# A nanobody on the helical face of an HPt domain

The target is a Cytophagales protein containing an HPt (histidine phosphotransfer) domain, and the sequence used may be only one domain of it. The site is largely helical: a nonpolar patch of methionine, isoleucine and aromatic side chains with a charged rim.

Target sequence: MYQLISPQTIIQYFGDDDEEMLREMIQIIIDTNLHDLKQLKQYYDNEEYAVIKKKCHKAKPSMSYVGAMKTRKLLEEIEGNLENSFDTYQELLRQIDIIEQELKNFLKSI

Starting nanobody (VHH): EVQLVESGGGLVQAGGSLRLSCVASGITFDDDWAAWYRQPPGNERDWVATIFSYLTYYADSVKGRFTVSRDNAKNTLYLQMNSLEPEDTATYYCWDAAYEIWGQGTLVTVSS

Here is the predicted structure of the unmutated complex.
Amino acid sequence: MYQLISPQTIIQYFGDDDEEMLREMIQIIIDTNLHDLKQLKQYYDNEEYAVIKKKCHKAKPSMSYVGAMKTRKLLEEIEGNLENSFDTYQELLRQIDIIEQELKNFLKSI
Amino acid sequence: EVQLVESGGGLVQAGGSLRLSCVASGITFDDDWAAWYRQPPGNERDWVATIFSYLTYYADSVKGRFTVSRDNAKNTLYLQMNSLEPEDTATYYCWDAAYEIWGQGTLVTVSS
Repeated sequence: MYQLISPQTIIQYFGDDDEEMLREMIQIIIDTNLHDLKQLKQYYDNEEYAVIKKKCHKAKPSMSYVGAMKTRKLLEEIEGNLENSFDTYQELLRQIDIIEQELKNFLKSI
Repeated sequence: EVQLVESGGGLVQAGGSLRLSCVASGITFDDDWAAWYRQPPGNERDWVATIFSYLTYYADSVKGRFTVSRDNAKNTLYLQMNSLEPEDTATYYCWDAAYEIWGQGTLVTVSS
């Protein structure tokens, strides 16, 4: 079953009558937003907090559109306290791994 | 400062066409979620169209008549409106999902 994403939310926003468009959207989210979020450790190491903020900020709408509201909240927490957010980022990484797997499972079901 | 500025509104006869523009500053549209909304006089703001990367989505009332697009070199979002109807009369707003900001709006009036 789905812990973090909501297939119901995805269908409510985008419908279920164009499976290829859903597939393309979800693949773009995986390849851009999720990929970028997995790559933030180097920016923490270099104290490049503006980059971290931008990447988190840009991922929030995609989390909402797939129904990942818990993960969206983590992004907001990171943005609100960048210098002290590394522990929160580690939890974000765990959730991103789950979201990616759940999105792939959703794509198999369609 | 992050700012969205719409332009291109005006008075047009039914059946006509109009192209709205939304220029962003302080952010880039690139592959991000962006949208057009409209507010008819005396009514709530209604969703019109959304763009994400190359994907576009439309409200049923505008499908086939309106096209959302963007130009990365100009950091500009567009709404091409064809076959306009009096019911399309509204103030049109550009919206950026990540920053959750609105432009100031541009008025479109479609006369019969």

Numbering is sequential along each chain and follows no antibody scheme. All structures and binding effects described here are computed, not measured.

At the start, binder W33 in CDR1 rests against target F14, M25, P61 and Y65 and hydrogen-bonds to target S62. CDR2 covers the target helix bearing M21, E24, M25, I28 and I29, while CDR3 meets target H57 and P61. Each mutant is made from, and compared with, the best design so far, called the parent sequence.

## The charged rim and its neighbours

For D32N+E100D, the prediction is binding greatly weakened relative to the parent sequence. Binder position 32 trades its salt bridge with target K58 for a hydrogen bond to that residue's backbone, and the shorter acid at 100 scarcely reaches its former partner, target R72. The nanobody shifts, bringing its Y37 and W47 onto target Y13 and drawing its F52 off target M25 and I29. This displacement may matter more than either ion pair.

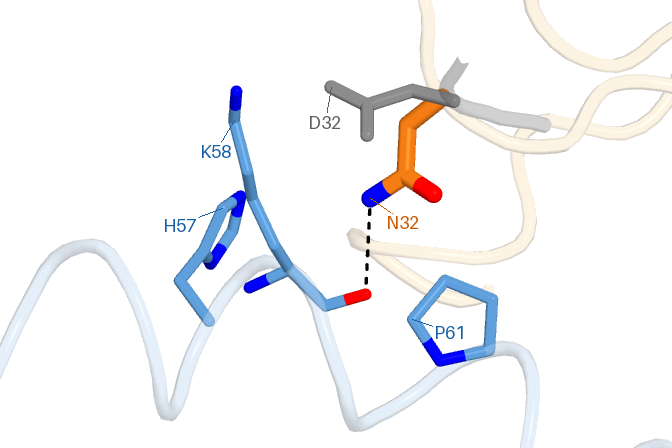
D32N beside target H57, K58 and P61, with the old side chain gray, the new one orange and target residues blue. The close-ups each come from a single predicted structure, whose polar contacts are dashed; the description keeps to bonds found in a majority of the models.

Predicted binding to the target under T56N+E100D is roughly preserved. Binder position 56 only grazes target M21 with either side chain, and D100 keeps no lasting contact. The salt bridge to target R72 thus appears dispensable, which casts suspicion on D32N in the previous mutant. The parent sequence is retained.

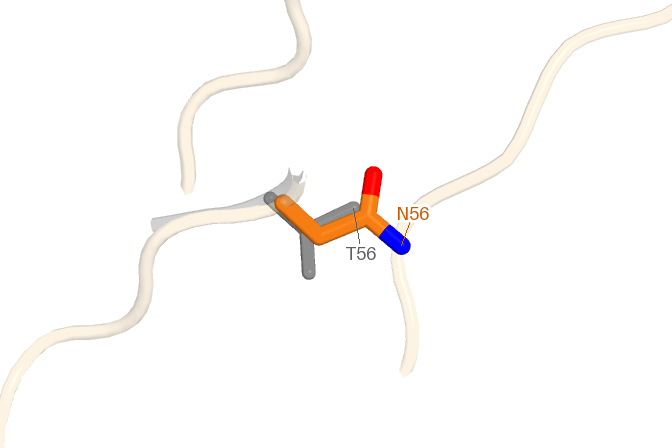
T56N, with no target residue near enough to be drawn.

The Y54N+W95Y+E100K mutant's modelled binding falls far below that of the parent sequence. No reliable bound arrangement emerges, so only the old contacts offer clues. Binder Y54 lies against target E24 and I28, W95 brushes target Y65, and E100 pairs with target R72. Losing a ring and placing lysine near arginine are both plausible costs.

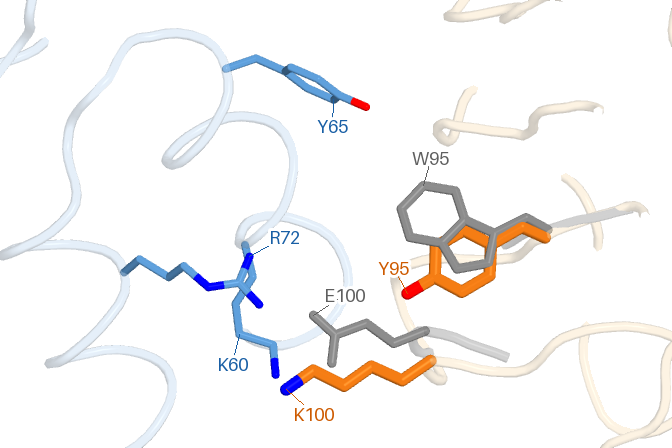
E100K and W95Y, laid onto the parent's pose, with target K60, Y65 and R72.

With W33V+Y54K+A98L, binding is predicted to be much weaker, and the nanobody cannot be placed with confidence. Valine is probably too small to span the target surface that W33 covers, and it cannot hydrogen-bond to target S62. Leucine may crowd the spot where binder A98 fits against target H57, K58 and P61. Neither effect can be separated from that of Y54K.

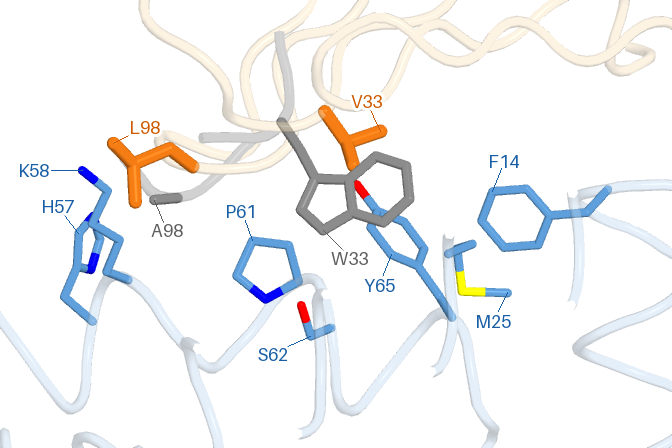
W33V and A98L among target F14, M25, H57, K58, P61, S62 and Y65.

## CDR2 and the methionine-rich helix

Computed binding under D32E+Y54F+L55R+Y99L is severely impaired. The complex has no dependable geometry. Binder positions 32 and 54 change conservatively, while 99 gives up the ring that meets target H57. L55R is the harshest change chemically, since it could bury a charge against target M25 and I28, even with target E24 nearby.

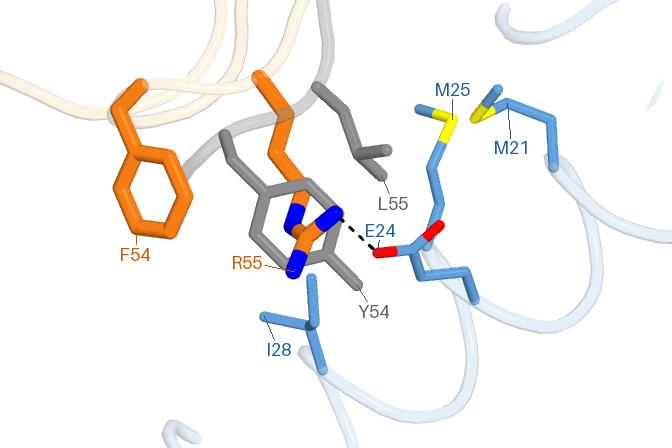
L55R and Y54F with target M21, E24, M25 and I28.

The Y54P+L55F mutant is predicted to underperform the parent sequence by a wide margin. Proline loses the tyrosine's hold on target E24 and I28, and F55 touches target I28 but not E24 or M25 as leucine does. The nanobody moves, and its F52 leaves target M25 and I29. A constrained backbone, a bulkier side chain, or both may keep CDR2 from lying along the helix.

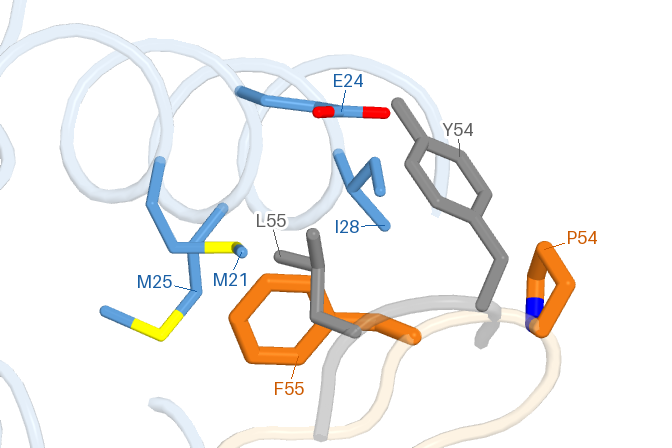
L55F and Y54P with target M21, E24, M25 and I28.

For L55V+Y57F, the prediction is improved binding. Binder V55 keeps target E24 and M25 and exchanges target I28 for M21. Binder F57, lacking the tyrosine hydroxyl, retains target F14 and M21 and adds M25. Together, the smaller branched residue and the less polar ring seem to fit the methionines better. Both edits enter the parent sequence.

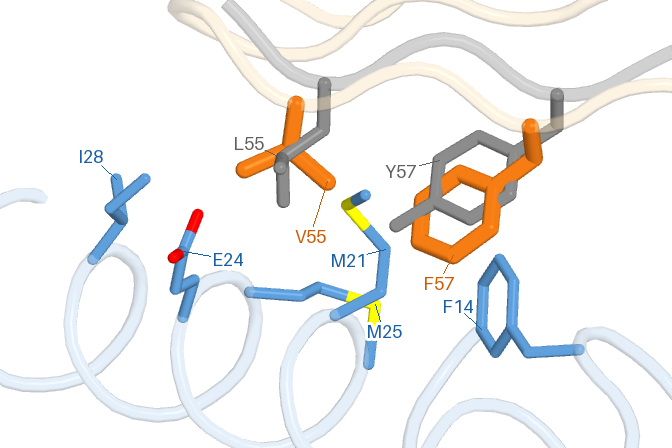
L55V and Y57F with target F14, M21, E24, M25 and I28.

Modelled binding under T28D+F52W is strongly impaired. Binder position 28, without a stable contact in this parent, gains a salt bridge to target K54, and W52 meets target M25, I28 and I29 as phenylalanine does. The losses lie nearby: binder V55 slides from target M21 and M25 onto I28, and binder F57 leaves target F14. The new ion pair apparently cannot offset this disturbed packing, which either edit might cause.

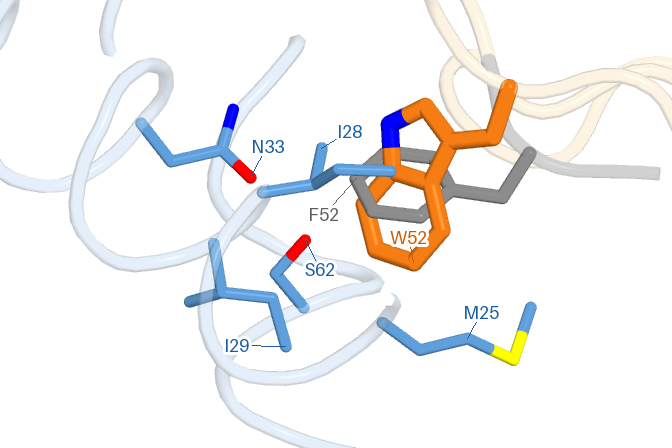
F52W with target M25, I28, I29, N33 and S62.

The W33L+V55Y mutant's computed binding trails far behind that of the parent sequence. Its position on the target is uncertain. Leucine keeps binder position 33 nonpolar but lacks the indole's breadth and its hydrogen bond to target S62. Tyrosine may be too large for the valine's place among target M21, E24 and M25.

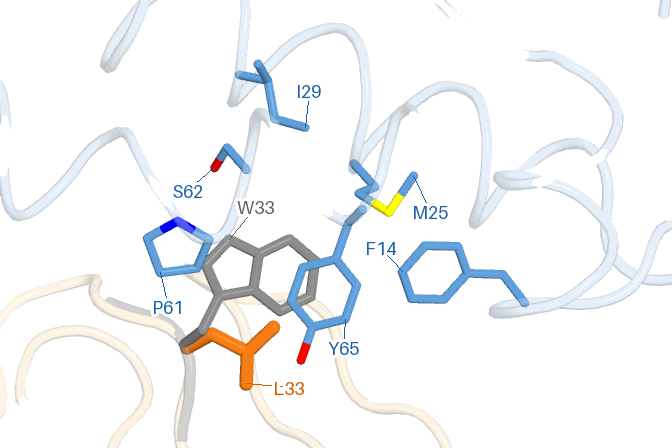
W33L, laid onto the parent's pose, with target F14, M25, I29, P61, S62 and Y65.

With D32N+F52A+Y54D+E100D, predicted binding is sharply weakened, and no convincing complex forms. Alanine removes the ring covering target M25, I28 and I29, while aspartate at binder position 54 would bring a like charge toward target E24. The acids that pair with target K58 and R72 also change, so the damage may have several sources.

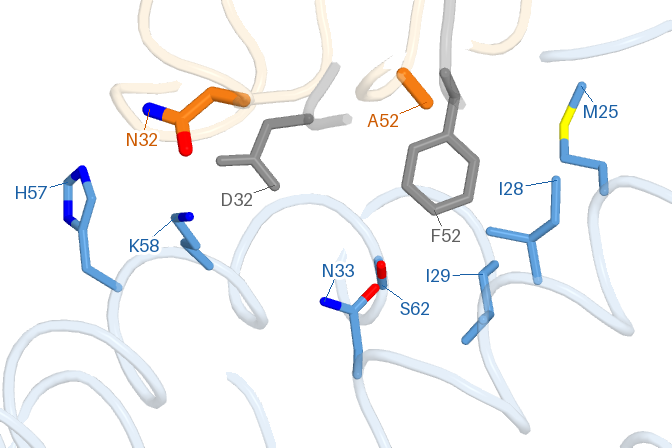
F52A and D32N with target M25, I28, I29, N33, H57, K58 and S62.

Predicted binding under A34L+F52W+Y54R+T56H is improved. Binder R54 still lies against target E24 and I28 and now forms a salt bridge with E24. Arginine, with its hydrocarbon stem and charged tip, plausibly suits this boundary between nonpolar and acidic surface. Binder W52 covers target M25, I28 and I29, so tryptophan is acceptable in this company. Binder L34 has no persistent target contact, and H56 only skims target M21. All four edits are carried forward, with their individual shares unresolved.

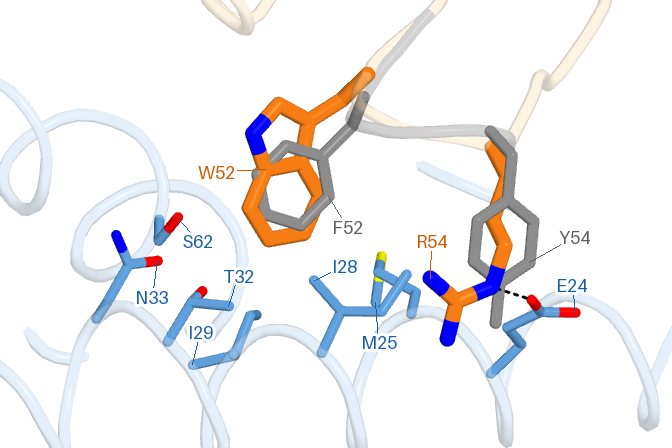
F52W and Y54R with target E24, M25, I28, I29, T32, N33 and S62.

## The CDR1 acids and the CDR2 tip

The D32G+S53K+R54P+Y99R mutant is expected to bind far less well than the parent sequence. No trustworthy placement is found. Proline removes the charge that pairs with target E24 and may distort CDR2. The other edits remove an acid facing target K58 and put positive charges where the binder touches target I28 and H57.

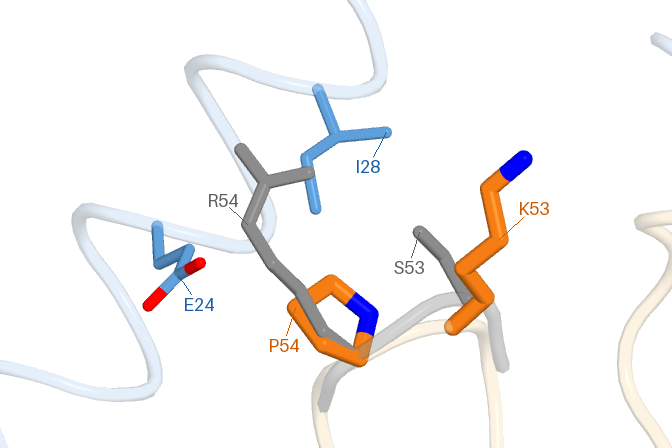
R54P and S53K, laid onto the parent's pose, with target E24 and I28.

For F29V+D30R, predicted binding is essentially unchanged. In the parent, binder F29 makes glancing contact with target K58 and D30 forms a salt bridge to it, whereas neither replacement engages the target consistently. This ion pair seems to contribute little, perhaps because water competes for it. The edits are not kept.

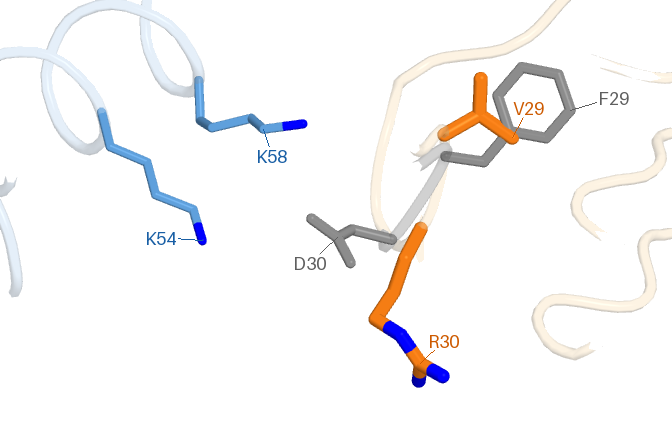
D30R and F29V with target K54 and K58.

Computed binding under D30E+S53D+R54L+F57M is heavily impaired, and the bound orientation is unresolved. Leucine cannot form the salt bridge to target E24, and S53D sets an acid beside target I28. Methionine replaces a rigid ring seated against target F14, M21, L22 and M25. Any of these could outweigh the conservative D30E.

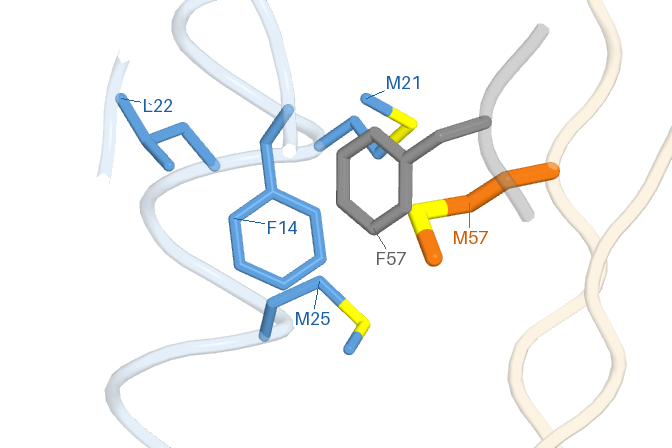
F57M with target F14, M21, L22 and M25.

The W52F+R54Y mutant's modelled binding underperforms that of the parent sequence. The restored starting residues touch the same target side chains, but the salt bridge to target E24 disappears, and binder A98 loses its packing against target H57. Because binder L34 and H56 remain, this reversal supports the value of W52 and R54 as a pair, without distinguishing between them.

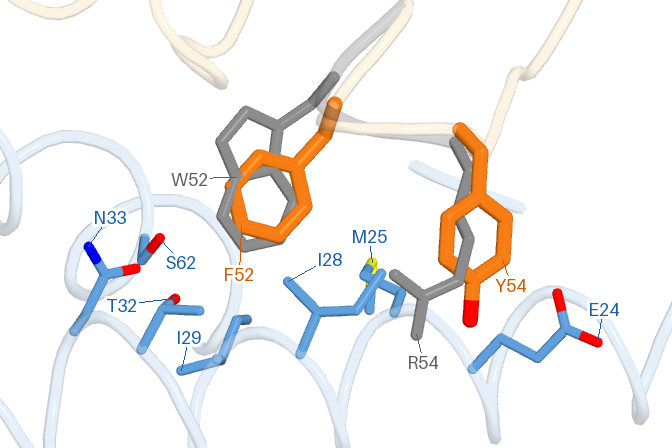
W52F and R54Y with target E24, M25, I28, I29, T32, N33 and S62.

## The nonpolar patch and its histidine edge

With F57L+A97S, the prediction is greatly weakened binding. Binder L57 keeps target F14 and M21 but no longer reaches L22 or M25, while S97 meets target P61 as alanine does. Binder R54 also loses target I28, and binder A98 loses target H57. Reduced coverage by leucine is a likely explanation, although a hydroxyl beside the target's proline may carry its own cost.

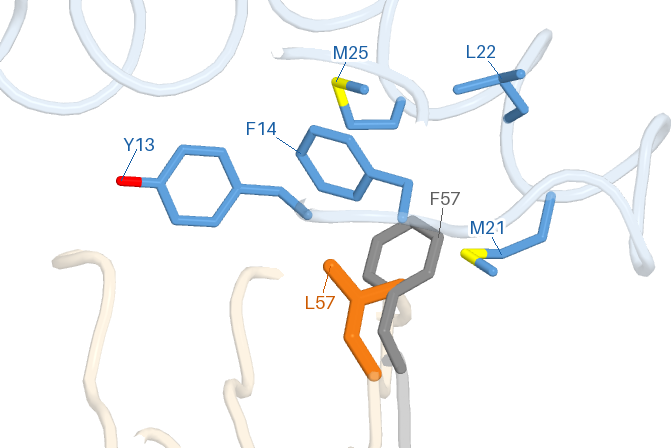
F57L with target Y13, F14, M21, L22 and M25.

Predicted binding under W33L+V55L is drastically impaired, with no well-defined complex. Leucine at binder position 55 is compatible with docking in the starting design, so suspicion falls mainly on W33L. As before, it removes the broad ring that links target F14 and M25 with target P61, S62 and Y65.

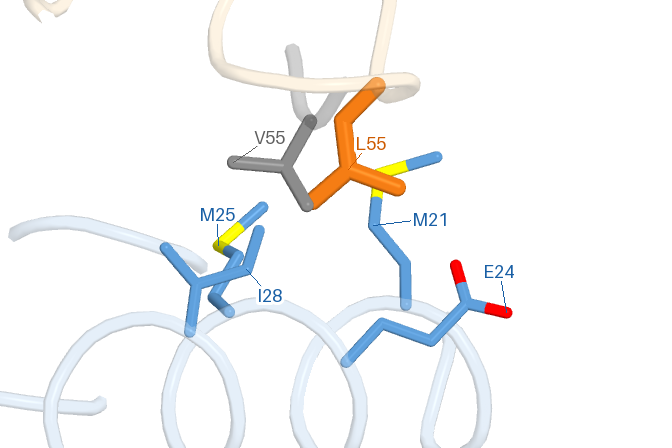
V55L with target M21, E24, M25 and I28.

The D32G+S53V+Y99W mutant's computed binding outperforms that of the parent sequence. Binder W99 keeps the packing against target H57 and adds a hydrogen bond to it, and neighbouring A98 gains contact with target P61. Binder V53 offers target I28 a nonpolar partner in place of serine. Glycine gives up the salt bridge to target K58, which is evidently not required in this setting. The gain belongs to the combination, and all three edits are kept.

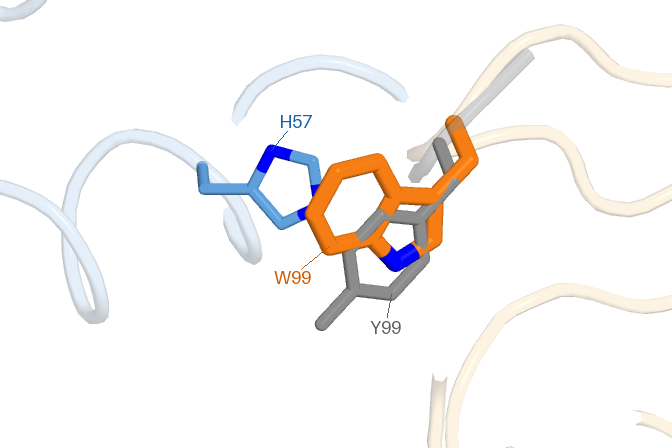
Y99W with target H57.

## The interface as a whole

This last mutant is the best design overall, with a confidently modelled interface and predicted binding far better than the starting nanobody's. It carries D32G+A34L+F52W+S53V+Y54R+L55V+T56H+Y57F+Y99W.

Final sequence: EVQLVESGGGLVQAGGSLRLSCVASGITFDDGWLAWYRQPPGNERDWVATIWVRVHFYADSVKGRFTVSRDNAKNTLYLQMNSLEPEDTATYYCWDAAWEIWGQGTLVTVSS

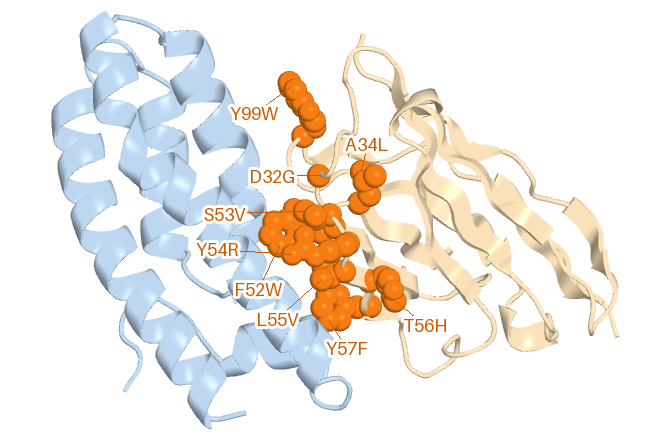
The final complex, with the target pale blue, the binder pale orange and side chains that differ from the start as orange spheres.

The predictions favor an aromatic core around target M25. Binder W33 spans the patch and hydrogen-bonds to target S62, W52 covers target I28 and I29, and F57 sits against target F14, M21 and L22. Compact valines at binder positions 53 and 55 complete this surface, and alanines at 97 and 98 lie against target P61. At the edges, the favored side chains combine packing with a polar bond: binder R54 with target E24, and binder W99 with target H57. These preferences are inferred from edits made in groups.

Salt bridges to target K58 and R72 appear negotiable, although the final design keeps the latter through binder E100. The changes to avoid in the binder are those that recur in mutants with poor predicted binding: aliphatic replacements for W33 or F57, proline at 54, a charge at 53, arginine or an aromatic ring at 55, and asparagine at 32. Above all, the predictions favor designs that keep W33 and CDR2 seated on the target's nonpolar patch.